Student: Which surface of the target, a two-component system response regulator from unclassified Candidatus Omnitrophota, does this 90-residue minibinder cover?

Target: MEKKKILVIDDEVNVTSLVKTRLEFHNYYVVPCYTSKRGLEITIREKPDLILMDVMMPDINGYELCKELKANPKTRTVPVILFSAKESDKHKMHEKCMEVGAQDYILKPYEQKELLDKIEKIITKKR

Starting binder: NSEREFSEEEKKEMREEARRAIKAAKEGKSVRELAEEVMEVGLSDTMLDFITSYYLAVNKAIKDPKKRKEFIERVQALLALLVKLYNEQQ

This is the structural model for those sequences.
Amino acid sequence: MEKKKILVIDDEVNVTSLVKTRLEFHNYYVVPCYTSKRGLEITIREKPDLILMDVMMPDINGYELCKELKANPKTRTVPVILFSAKESDKHKMHEKCMEVGAQDYILKPYEQKELLDKIEKIITKKR
Amino acid sequence: NSEREFSEEEKKEMREEARRAIKAAKEGKSVRELAEEVMEVGLSDTMLDFITSYYLAVNKAIKDPKKRKEFIERVQALLALLVKLYNEQQ
């Protein structure tokens, strides 16, 4: 039995820890990444089956990093789910998701079941 | 999933259990003792939802960066131990 590998990119350590625990409880292997600057490097090294990535990060935001990942032949096939705050990105989130090549997005606050369902849908349909 | 919504009595019991776990942490109980008390109730998505909600609320209330870091480290240790204990029971 091989666990699917999920890379979680979020600069908020407490949030990352909670997401990691939830996903591990659901039998995923989780690699945390606490800075966007290392996102491309870690994606190449770890070759995850899916990336969960917060949009609002210092230095390189999640939209910019997603574009980098999709521009690189070694990483562009890795699906990305973007996380964003609801109040400021409602209409822009969908347009931005399509523009940067993200597979899906989720708005905060979100239910854990919503996150798990989106992950499962993408991972079982991967190719 | 056909799981039913918890009754008001069940919700009250879960809130009291979460309060007891937080009180134990304030009283200096170890992360292991706290994890074992949670596992007596049983680890589930519902329990993780309560843990998530309480820990996020407490983290938001902490103003001192040093205390916040200590809290985050304890949360990380608790969560890691819970998953470990759960996997050992499978």
């Amino acid at each position: 039995m091989e666990k699917k590998k999920i890379l979680v990119i979020d600069d908020e350590v407490n949030v990352t820890s909670l997401v990691k625990t939830r996903l591990e409880f659901h039998n995923y292997y989780v690699v945390p990444c606490y800075t966007s600057k290392r996102g491309l490097e870690i994606t190449i090294r770890e070759k995850p089956d899916l990336i969960l990535m917060d949009v609002m990060m210092p230095d390189i935001n999640g939209y910019e990093l997603c574009k980098e990942l999709k521009a690189n032949p070694k990483t562009r096939t890795v699906p990305v789910i973007l996380f964003s705050a609801k109040e400021s990105d409602k209409h822009k989130m969908h347009e931005k998701c399509m523009e940067v090549g993200a597979q899906d997005y989720i708005l905060k606050p979100y239910e854990q079941k919503e996150l798990l369902d989106k992950i499962e849908k993408i991972i079982t349909k991967k190719r | 999933n056909s799981e039913r919504e918890f009754s008001e009595e069940e919700k009250k019991e879960m809130r009291e259990e979460a309060r007891r776990a937080i009180k134990a942490a304030k009283e200096g109980k170890s992360v292991r003792e706290l994890a074992e008390e949670v596992m007596e109730v049983g680890l589930s998505d519902t329990m993780l939802d309560f843990i998530t909600s309480y820990y996020l609320a407490v983290n938001k209330a902490i103003k001192d960066p040093k205390k916040r870091k200590e809290f985050i480290e304890r949360v990380q240790a608790l969560l890691a131990l819970l998953v470990k204990l759960y996997n050992e029971q499978q």

Tutor: Mainly a helical face running from N14 to H26. The binder lays its third and fourth helices across the target's L18, T21 and F25, with polar contacts to S17, R22 and H26. All structures and binding outcomes here are computed estimates, untested by experiment.

Student: Does the binder gain or lose affinity with D to F at position 45, I to T at 72 and Y to H at 86?

Tutor: It is predicted to lose a great deal, and no reliable complex emerges. D45 forms a salt bridge with the target's R22 and hydrogen-bonds to H26, which phenylalanine's side chain cannot do. That may matter most, but Y86's packing on F25 and I72's slight contact with N14 are also at stake.

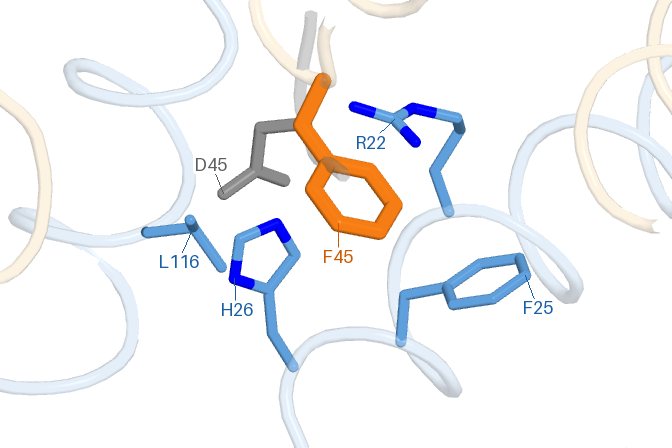
D to F at position 45 beside R22, F25 and H26, with the old side chain gray, the new one orange and target residues blue. These views use one predicted model apiece and draw its polar contacts as dashes; some don't hold up in repeat predictions, and the text doesn't count them.

Student: Does L to Q at position 79 lose affinity?

Tutor: Yes, predicted affinity falls, and the placement becomes uncertain. L79, on the fourth helix, rests against the target's L18 and T21. A polar amide probably suits that greasy patch poorly.

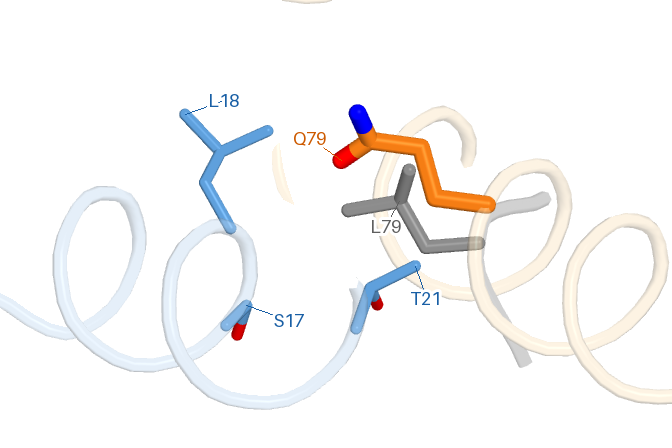
L to Q at position 79, laid onto the earlier pose near S17, L18 and T21.

Student: Any binding penalty from D to Y at position 49 with Q to S at 76?

Tutor: Yes, a predicted penalty, with no dependable pose. Tyrosine lacks the charge for D49's salt bridge to the target's R22, and serine may be too short for Q76's hydrogen bond to S17. Either could be responsible.

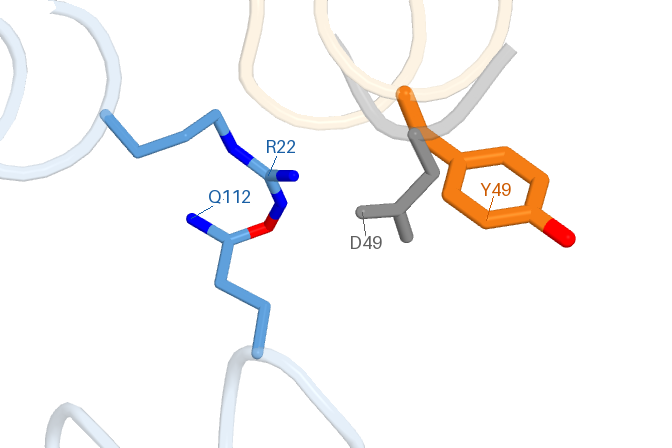
D to Y at position 49 near R22 and Q112.

Student: What is the effect of N to Q at position 87?

Tutor: Neutral, as modelled. N87 has no lasting target contact, and the longer glutamine only grazes the target's K3 and E24, apparently too lightly to matter. The starting binder remains the best design so far.

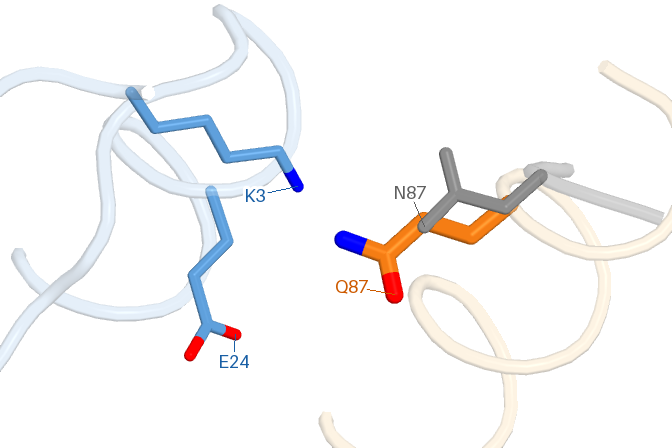
N to Q at position 87 near K3 and E24.

Student: I only have budget for designs that improve binding. Does I to P at position 72 with Q to S at 76 qualify?

Tutor: It doesn't; predicted binding drops sharply, leaving no trustworthy pose. I72 only brushes the target's N14, but proline lacks a backbone NH and could distort the fourth helix. Serine again puts the hydrogen bond to S17 at risk.

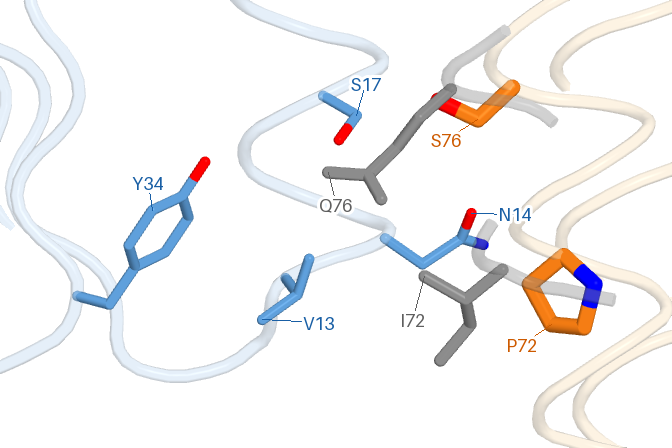
Q to S at position 76 and I to P at 72, laid onto the earlier pose near V13, N14 and S17.

Student: True or false: V to I at position 75 would outperform the best design so far.

Tutor: False, they roughly tie in the prediction. Neither side chain holds a steady contact with the target from this fourth-helix position, so the extra carbon seems to add nothing.

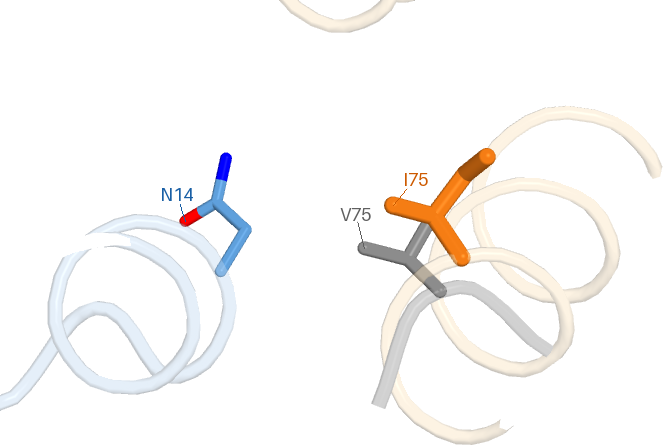
V to I at position 75 near N14.

Student: Is affinity gained or lost with D to V at position 49 and I to L at 72?

Tutor: Much is lost, by the computed estimate, and the binder finds no convincing placement. Valine cannot pair with the target's R22 as D49 does. That seems likelier to matter than a conservative replacement beside N14, though the two are not separated.

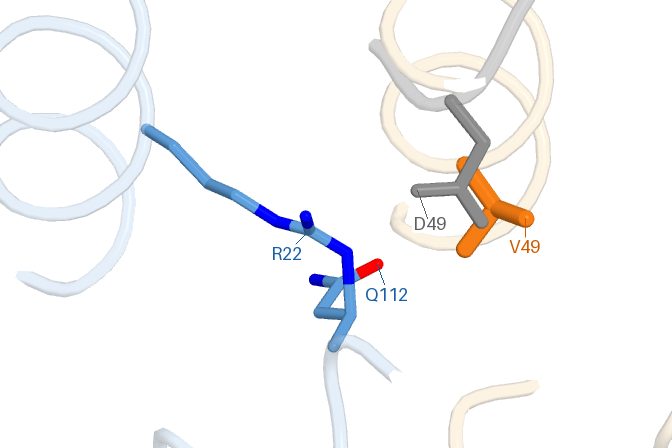
D to V at position 49 near R22 and Q112.

Student: Does Y to S at position 55 cost affinity?

Tutor: Yes, it is expected to, and the pose becomes doubtful. Y55, on the third helix, only skims the target's N14, so its contacts hardly explain this. The ring may support neighboring side chains in a way serine cannot.

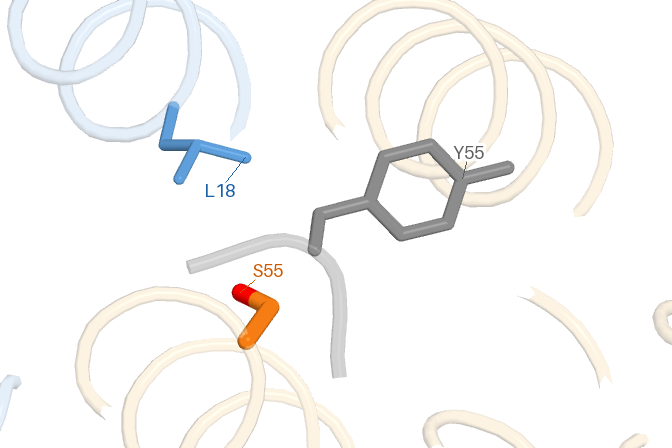
Y to S at position 55 near L18.

Student: Any penalty from V to I at position 83?

Tutor: None; it brings a large predicted bonus. V83, on the fourth helix, packs against the target's T21. Isoleucine keeps that contact and also reaches F25, so its extra carbon probably fills space beside the ring. This becomes the best design so far.

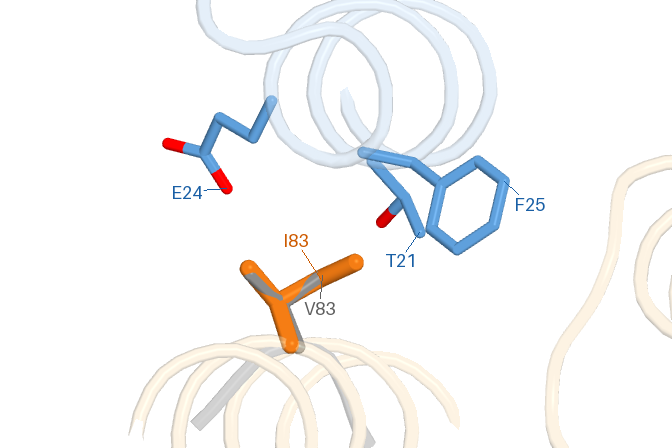
V to I at position 83 beside T21, E24 and F25.

Student: How do L to K at position 43 and N to Y at 59 affect binding?

Tutor: Negatively, and strongly so in the prediction, with no credible complex. L43 leans from a loop onto the target's F25, and lysine brings a charge to that nonpolar contact. Tyrosine might also crowd N14, which N59 only brushes.

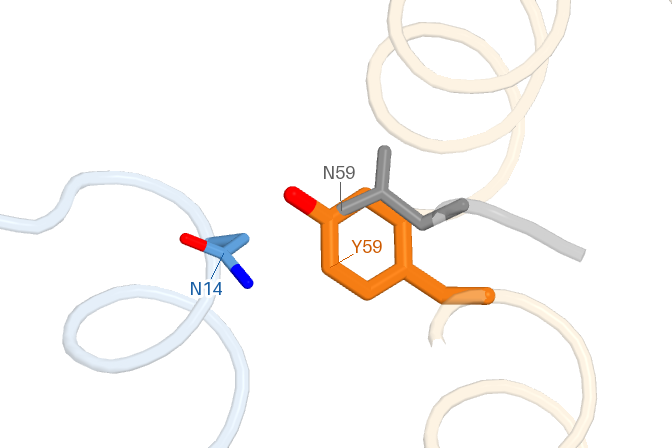
N to Y at position 59, laid onto the earlier pose near N14.

Student: Does S to E at position 30 with A to K at 77 earn a place in my budget?

Tutor: It does; predicted binding goes up. Neither the loop position 30 nor the helical position 77 keeps a target contact, before or after, so contacts don't explain the gain. Both replacements join I83 in the best design so far.

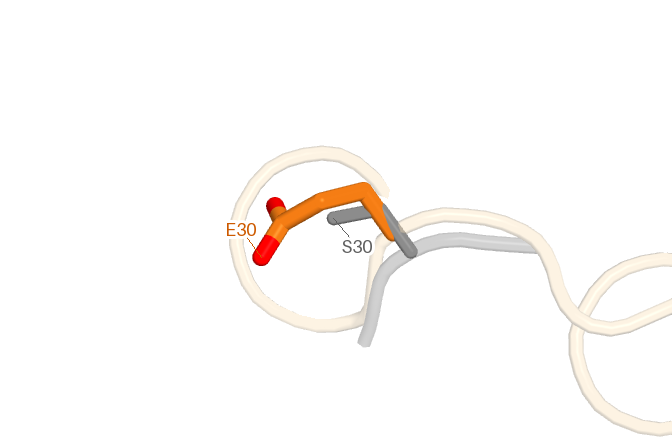
S to E at position 30, with no target residue close enough to be drawn.

Student: True or false: N to V at position 1, L to F at 43 and L to W at 79 would outperform that design.

Tutor: False, it is predicted to underperform badly, with no settled pose. N1 hydrogen-bonds to the target's H26, which valine's side chain cannot. L43 and L79 sit against F25 and T21 respectively, where larger rings may not fit.

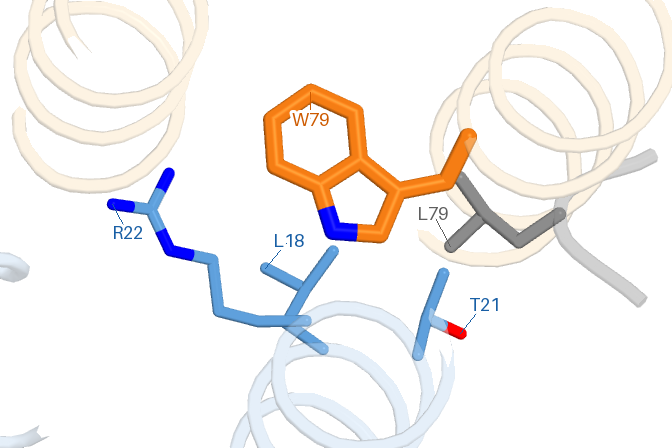
L to W at position 79 near L18, T21 and R22.

Student: Gain or loss for N to L at position 1, L to I at 43 and N to S at 59?

Tutor: A large predicted loss. I43 still lies against the target's F25 and S59 still grazes N14, but L1 gives up N1's hydrogen bond and packing with H26. That is the visible difference, though the other replacements could contribute.

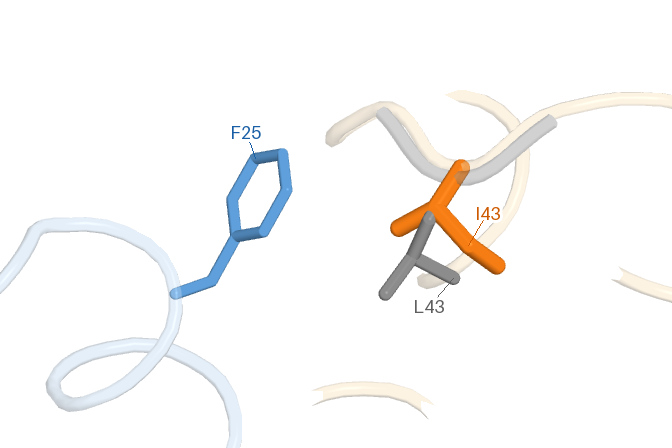
L to I at position 43 beside F25.

Student: Does L to I at position 48 with D to V at 49 lose affinity?

Tutor: Yes, heavily in the model, and no firm placement remains. L48 packs against the target's R22 and F25, where isoleucine's earlier branching may fit poorly. Valine again removes the charge that pairs with R22.

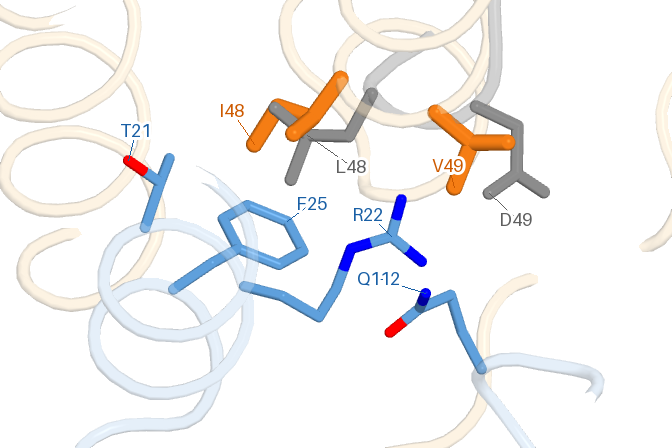
L to I at position 48 and D to V at 49, laid onto the earlier pose near R22 and F25.

Student: Any penalty from T to S at position 52, Y to E at 54 and E to K at 73?

Tutor: None; the prediction is a bonus. S52 packs on the target's L18 as threonine does, while positions 54 and 73 stay without steady contacts. Nearby, L79 gains packing on S17 and Q76 loses it, suggesting a subtle resettling that no single replacement can claim. All three enter the best design so far.

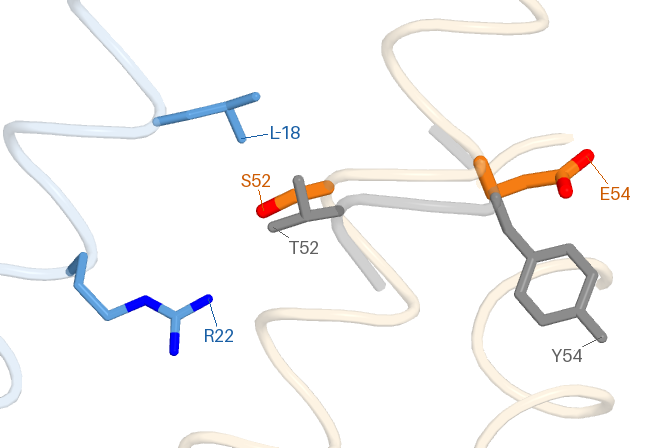
T to S at position 52 and Y to E at 54 near L18 and R22.

Student: What is the effect of D to E at position 45 with L to F at 48?

Tutor: Negative, by a wide predicted margin, with no reliable pose. Glutamate keeps the charge, but its length may misalign D45's bonds to the target's R22 and H26. Phenylalanine may be too bulky for L48's place against R22 and F25.

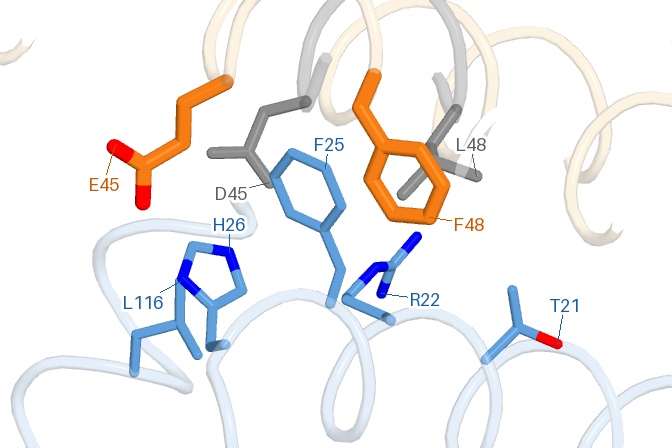
D to E at position 45 and L to F at 48 near R22, F25 and H26.

Student: Which design is best overall?

Tutor: The one carrying E30, S52, E54, K73, K77 and I83. It has a confidently modelled interface and is predicted to bind far better than the start.

Final binder: NSEREFSEEEKKEMREEARRAIKAAKEGKEVRELAEEVMEVGLSDTMLDFISSEYLAVNKAIKDPKKRKEFIKRVQKLLALLIKLYNEQQ

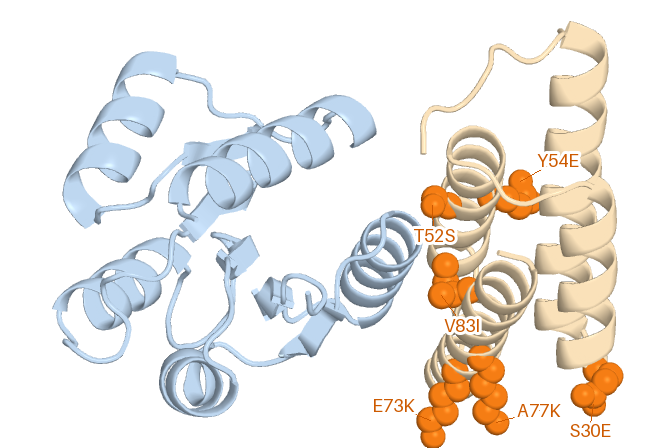
The final complex, with the target pale blue, the binder pale orange and side chains that differ from the start as orange spheres.

Student: So what does this target want from a binder?

Tutor: The predictions favor nonpolar packing with well-placed polar partners. The target's F25 is surrounded by the binder's L43, L48, Y86 and I83, and isoleucine at 83 is the clearest single gain. L79 covers T21, while S52, Y55 and L56 cover L18. The binder's aspartates at 45 and 49 pair with R22, D45 also hydrogen-bonds to H26, and Q76 to S17.

The predictions argue against glutamine at 79 and serine at 55. More tentatively, since these replacements come in groups, they argue against altering either aspartate, replacing N1 or Q76, putting proline in the fourth helix, or exchanging the leucines at 43, 48 and 79 for bulkier or differently branched side chains.